The target is the DUF6415 family natural product biosynthesis protein from Streptomyces niveus.

Target sequence: MSAARIPAQPDAGPGHATGWPPERPVRRLSSVTGTSQRPVAQWQPPVEAAVLARMADLLRQVIPMEQIVDDIGDVLSNQDPRPAEFADIAERLRADVARLITIAGSDRKARSDIQARLRVERARALSAQTLPELSPETLEADCRQSVGYLRRLANAADDLLEHLAEIGIVKRVA

Starting minibinder sequence: MSKEELEKMIPILFKILRKRSSPELKKLAEEVEKFREKFHPKIFKGGSRKARRKFLKVLLKFIEIILKILKR

Here is the predicted structure of the unmutated complex.
């Protein structure tokens, strides 16, 4: 793998990420020779660490939401889940709903938002329901009922997630 | 977080990689480059959500390792 491909593309994005803002040796720039004494300004650890820490914080907020989006998308796609997957999918969606409810309950803005509260109530009610057992005599109808439940649960999770994002409580990749 | 913000993170990260060469960072950079090369257009233009999430996880691990090195 060639590192040259990476540097050719990255330099275009962060134009003002040069060492200028964190660089306070502006008085040293008065040396004015044009021949750079820039080894001092090339890597400023506090600025780099702060930028990287902010990137990490943003990613820690976004990644769990992307996981929820994936779980929702797995159910709401054109293909129905296979019966062998029903219990696993339900478990994942219920965990996702629980996470979203916890987020909504921890934020003052979300607690006072009537639309958030209604969506929490619906998601909680659906999450508390159980999957029907599959009987050989009625397997096709049991599977349709199970898929319907999973889709309703996924829609409730999606509605709650989208509303929390709309009011600024969760972060997603837009 | 917008796609523009993500696109800005990647160049900054690889610029740091160019200036720091260690065996550990070199191996990690190769893994990140493999993901970036394979999934870069899909990550920001409506590609697979699972591929995007995997890339974001690799990116976070990479940043955490660099932060540990910088703290030393």
């Amino acid at each position: 793998m060639s590192a040259a491909r990476i540097p050719a593309q990255p330099d275009a994005g962060p134009g003002h990420a040069t060492g200028w803002p964190p660089e306070r040796p502006v008085r040293r720039l008065s040396s004015v020779t044009g021949t750079s004494q820039r080894p001092v300004a090339q890597w400023q650890p506090p600025v780099e660490a702060a930028v990287l820490a902010r990137m990490a914080d943003l990613l820690r907020q976004v990644i769990p939401m992307e996981q929820i989006v994936d779980d929702i998308g797995d159910v709401l796609s054109n293909q129905d889940p296979r019966p062998a997957e029903f219990a696993d999918i339900a478990e994942r969606l219920r965990a996702d709903v629980a996470r979203l409810i916890t987020i909504a309950g921890s934020d003052r803005k979300a607690r006072s938002d009537i639309q958030a509260r209604l969506r929490v109530e619906r998601a909680r009610a659906l999450s508390a329901q159980t999957l029907p057992e599959l009987s050989p005599e009625t397997l096709e109808a049991d599977c349709r009922q199970s898929v319907g439940y999973l889709r309703r649960l996924a829609n409730a999770a999606d509605d709650l997630l989208e509303h929390l994002a709309e009011i600024g409580i969760v972060k997603r990749v837009a | 977080m917008s796609k523009e913000e993500l696109e800005k993170m990647i160049p900054i990260l690889f610029k740091i990689l160019r200036k720091r060469s260690s065996p550990e960072l070199k191996k990690l950079a190769e893994e990140v480059e493999k993901f970036r090369e394979k999934f870069h257009p899909k990550i920001f233009k409506g590609g697979s959500r699972k591929a995007r999430r995997k890339f974001l996880k690799v990116l976070l691990k990479f940043i955490e390792i660099i932060l540990k090195i910088l703290k030393r």

All structures and changes in binding described here were predicted by computation, not measured.

Glu33→Leu, in the binder's second helix, left predicted binding about the same. The pose shifted, but neither side chain made steady contact with the target. The starting sequence remained the working design.

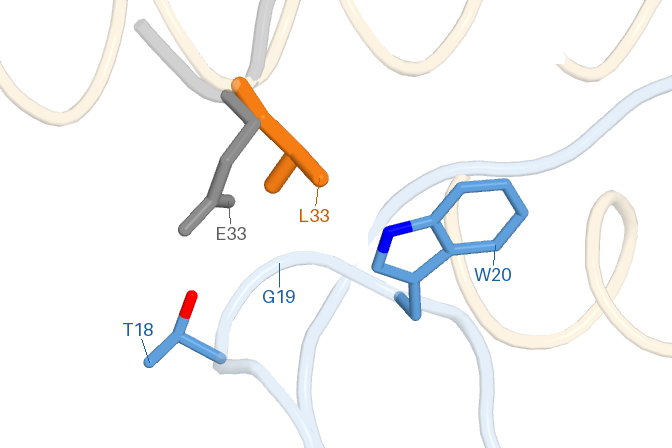
Glu33→Leu near target Thr18, Gly19 and Trp20, with the old side chain gray, the new one orange and target residues blue. Only one of the repeated predictions is pictured each time, with dashes for its possible hydrogen bonds; only those that persist from model to model count as bonds in the text.

Ile66→Val, in the binder's third helix, also made little predicted difference. Isoleucine had packed against target Leu52, which the shorter valine only grazed, so a little of this contact seemed dispensable.

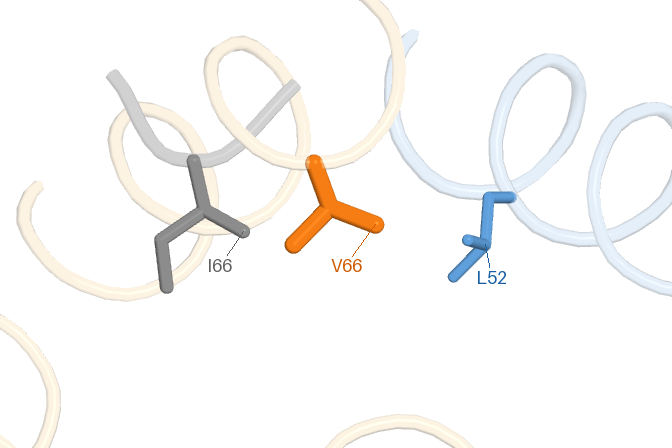
Ile66→Val beside target Leu52.

Glu30→Asn + Leu60→Phe was predicted to weaken binding. Position 30, in the second helix, had no steady target contact either way. Phe60, in the third, met the same target residues as leucine: Ala56, Leu59, Arg60 and Ile63. However, the pose moved, and binder Met1 lost its backbone hydrogen bond to target Ala174. The ring may have been too bulky, though neither replacement was tested alone.

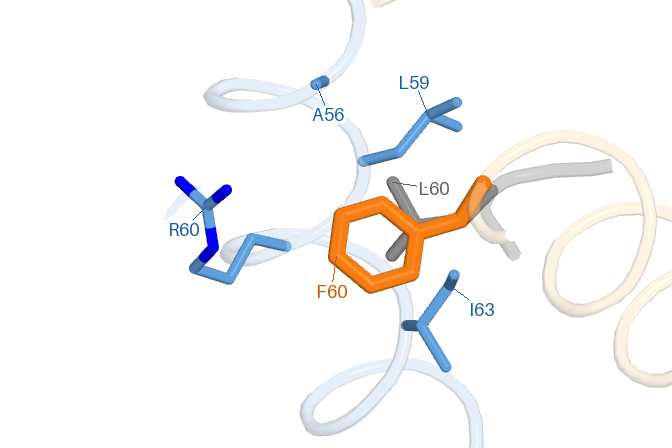
Leu60→Phe with target Ala56, Leu59, Arg60 and Ile63.

With Lys15→Gln, predicted binding was essentially unchanged. The replacement removed a first-helix charge, but neither residue engaged the target steadily.

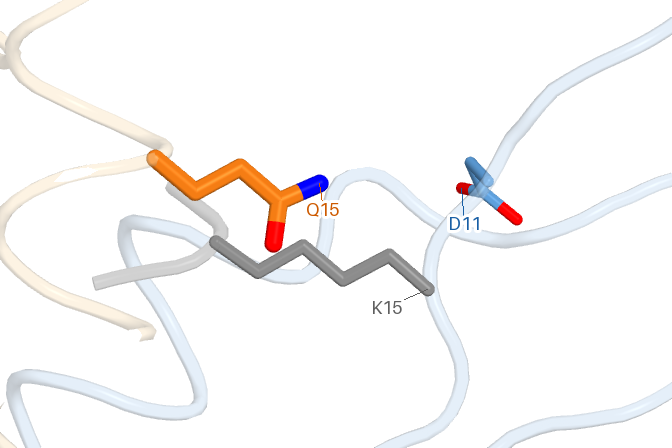
Lys15→Gln near target Asp11.

Leu70→Tyr brought no clear predicted gain or loss. At the end of the third helix, leucine had touched target Ala49. Tyrosine also reached Trp43, Pro45 and Leu52 and hydrogen-bonded to the target backbone at Val47, while binder Met1 lost its bond to Ala174. A wider reach was not enough, and leucine stayed.

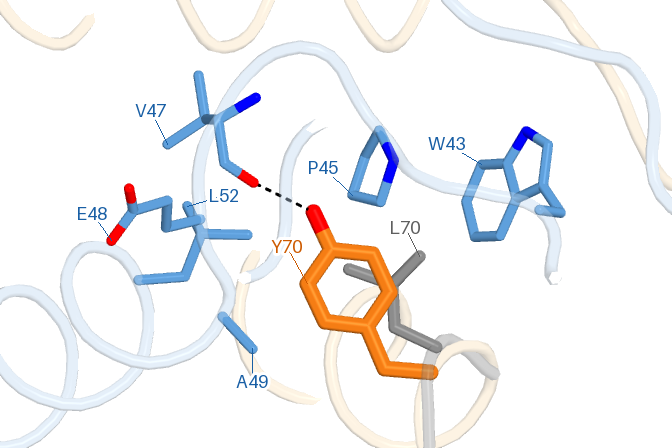
Leu70→Tyr with target Trp43, Pro45, Val47, Ala49 and Leu52.

Lys3→Asp was predicted to strengthen binding, and this mutant became the working design. Lysine had rested against target Ala174, whereas aspartate made no steady contact. The pose shifted, and binder Met1 again lost its backbone bond. These contacts did not explain the gain, although a negative charge near the start of a helix often stabilizes it.

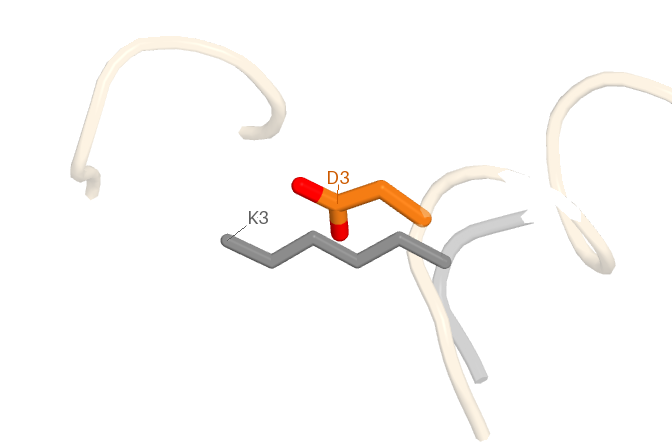
Lys3→Asp, with no target residue close enough to be drawn.

Arg53→Ser left predicted binding roughly level. This third-helix arginine had lain against target Glu66, Gln67 and Asp70, with a hydrogen bond to Gln67 and a salt bridge to Asp70. Serine made only a hydrogen bond to Asp70, suggesting that arginine's elaborate contacts brought little net benefit.

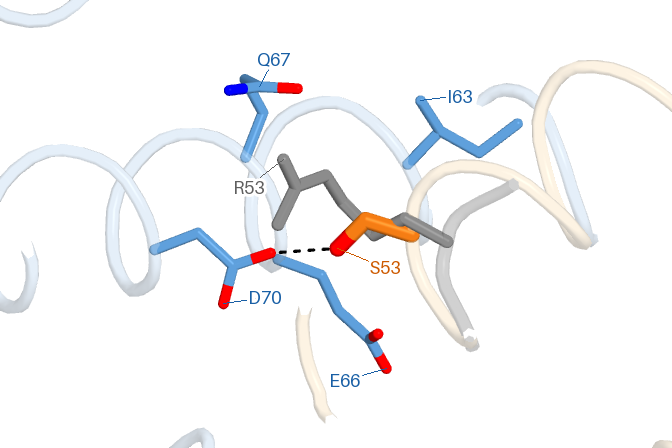
Arg53→Ser with target Ile63, Glu66, Gln67 and Asp70.

Leu56→Tyr + Leu60→Ala produced a large predicted loss. Both leucines had packed against target Leu59 and Ile63, with binder Leu60 also covering Ala56 and Arg60. The mutant could not be placed reliably on the target, so its contacts were unknown. Crowding by tyrosine, a gap left by alanine, or both could have disrupted this hydrophobic patch.

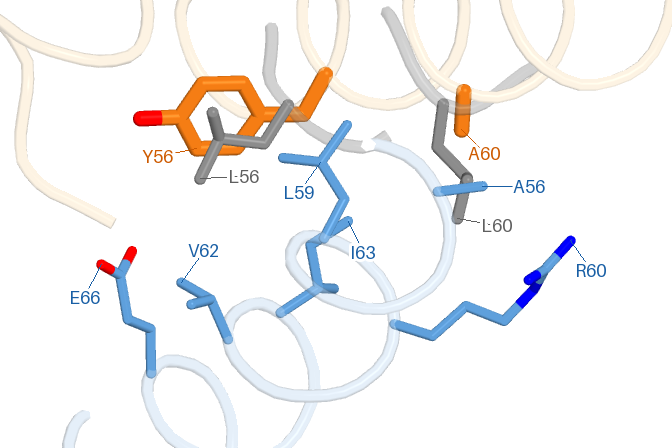
Leu56→Tyr + Leu60→Ala laid onto the earlier pose, with target Ala56, Leu59, Arg60 and Ile63.

Ile66→Arg was predicted to weaken binding. Arginine kept the contact with target Leu52 and formed a salt bridge to Glu48, but binder Arg20 lost its own bridge to that glutamate. One ion pair had apparently just displaced another, while putting charge beside a leucine that valine and isoleucine suited better.

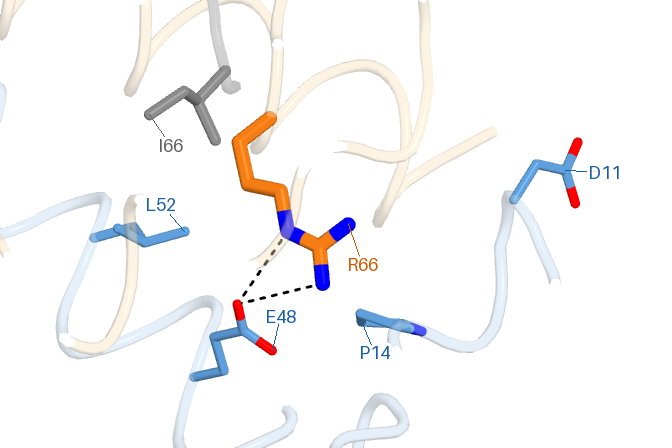
Ile66→Arg with target Glu48 and Leu52.

Arg53→Phe gave a predicted loss. The ring packed against target Ile63, Glu66 and Gln67 but gave up arginine's polar bonds and its contact with Asp70. Binder Lys50 gained salt bridges to target Asp70 and Asp74, yet these did not compensate. Since serine had been tolerated, the rigid ring's fit seemed a likelier cause than the missing charge.

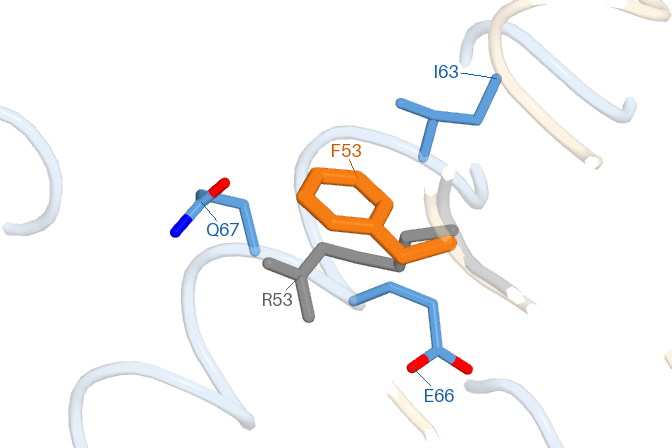
Arg53→Phe with target Ile63, Glu66 and Gln67.

For Leu13→Trp, the prediction was weaker binding. This first-helix leucine had only brushed target Leu52, while tryptophan pressed against Pro46, Leu52 and Met55. The pose moved, and binder Met1, Ile16 and Arg20 lost contacts with target Val62, Leu52 and Glu48, respectively. The large ring probably made room at its neighbors' expense.

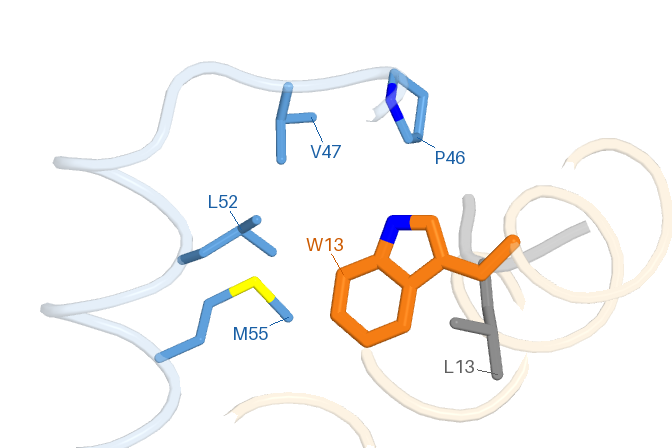
Leu13→Trp with target Pro46, Val47, Leu52 and Met55.

Leu56→Met + Lys57→Arg yielded a predicted gain, and both replacements joined Asp3 in the working design. Methionine preserved the packing against target Leu59 and Ile63. Arginine, like lysine, lay against Ile63, but added a hydrogen bond to Gln67. Binder Leu60 lost touch with target Ile63 as the pose adjusted. Methionine's flexibility or the new bond may have helped, but their contributions could not be separated.

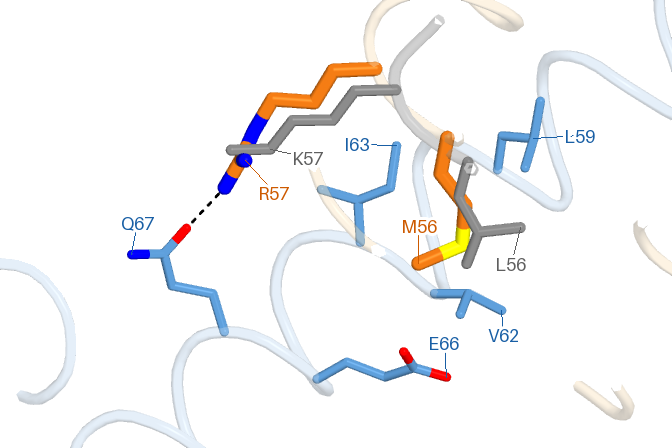
Leu56→Met + Lys57→Arg with target Leu59, Val62, Ile63, Glu66 and Gln67.

Leu6→Tyr was predicted to weaken binding sharply. Both side chains made only glancing contact with target Leu59. Elsewhere, binder Met9 lost its packing against that leucine, and binder Lys19 its salt bridge to target Glu48. Tyrosine may have disturbed how the first helix sat, but the contacts did not readily explain so large a loss.

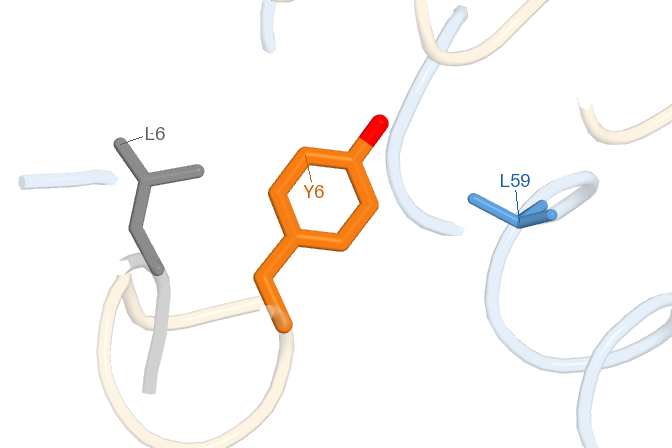
Leu6→Tyr near target Leu59.

Arg53→Leu was predicted to strengthen binding and was carried into the working design. Leucine gave up the salt bridge to target Asp70 but kept the packing against Glu66, Gln67 and Asp70 and extended it to Ile63. Binder Arg49 switched its salt bridge from target Asp70 to Glu66, and binder Lys50 settled against Asp70. Leucine plausibly offered more nonpolar surface than serine and an easier fit than phenylalanine, though those had been tried before positions 56 and 57 changed.

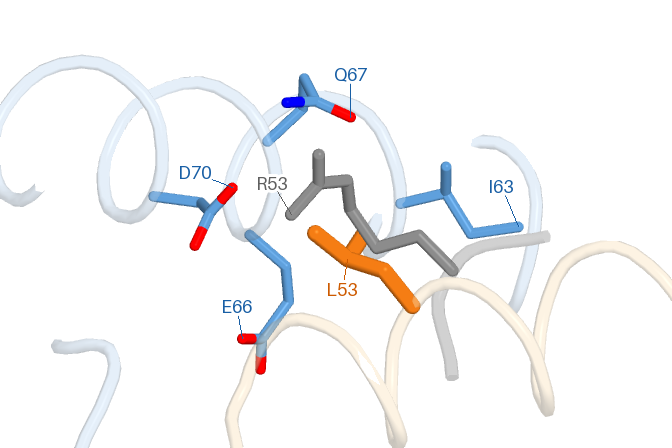
Arg53→Leu with target Ile63, Glu66, Gln67 and Asp70.

Ile12→Thr led to a large predicted loss. Isoleucine, in the first helix, had packed against target Met55. The smaller, polar threonine met Pro46 and Val47 instead, and in the shifted pose binder Met1 and Met9 both lost contact with target Leu59. Isoleucine may therefore have anchored this helix on the hydrophobic surface.

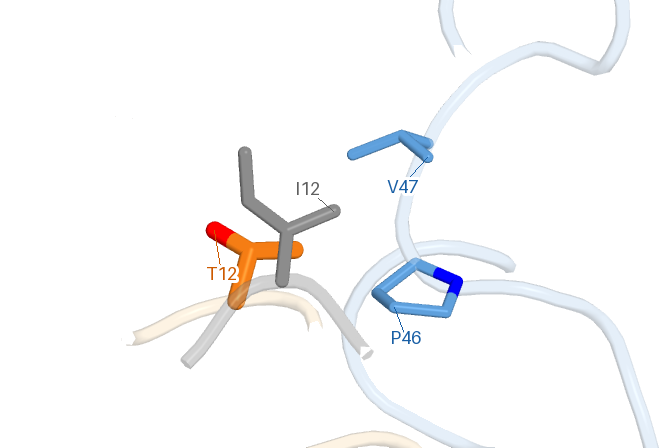
Ile12→Thr with target Pro46 and Val47.

Predicted binding fell steeply with Arg49→Thr + Leu59→Trp, both in the third helix. Arginine had formed a salt bridge to target Glu66, packed against Val69 and Asp70, and hydrogen-bonded to the backbone of Ala174. Threonine kept only the Asp70 contact. Tryptophan scarcely reached target Leu59, against which the binder's leucine had packed. Either replacement, or both, could have caused the loss.

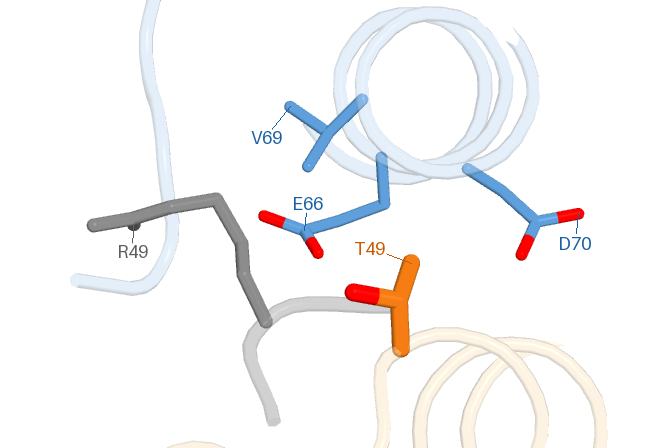
Arg49→Thr with target Glu66, Val69 and Asp70.

The best design overall carried Lys3→Asp + Arg53→Leu + Leu56→Met + Lys57→Arg. It was predicted to bind far more strongly than the starting design, with a confidently modelled interface.

Final sequence: MSDEELEKMIPILFKILRKRSSPELKKLAEEVEKFREKFHPKIFKGGSRKARLKFMRVLLKFIEIILKILKR

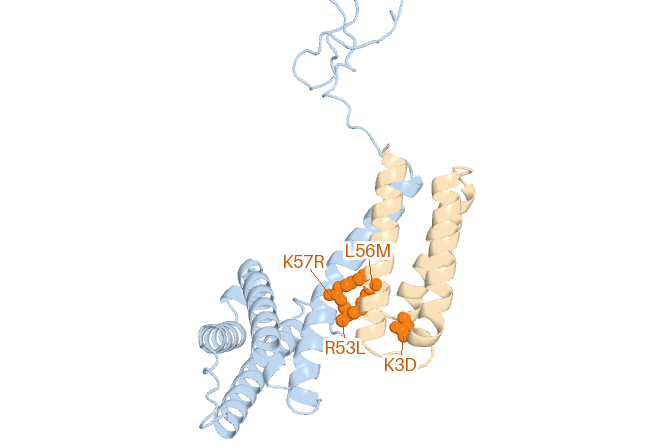
The final complex, with the target pale blue, the binder pale orange and side chains that differ from the start as orange spheres.

The predictions favored a binder that covered the target's hydrophobic strip of Leu52, Met55, Leu59, Val62 and Ile63 with medium-sized, nonaromatic side chains. Binder Met1, Met9, Ile12, Leu13 and Ile16 supplied these from one side, and Leu53, Met56, Leu59, Leu60, Ile63, Ile66 and Leu67 from the other. Charged and polar contacts bordered the strip: binder Lys19 and Arg20 with target Glu48, Arg49 and Arg52 with Glu66, Lys50 with Asp70 and Asp74, Arg57 with Gln67, and Glu64 with Arg60. Away from the contacts, aspartate was preferred to lysine at binder position 3.

The predictions disfavored aromatic rings at binder positions 6, 13 and 53, and possibly at 56, 59 and 60, where they were tried only alongside other replacements. They also disfavored threonine at 12 and arginine at 66. Extra contacts alone did not ensure a predicted gain, especially when the binder's other residues lost theirs.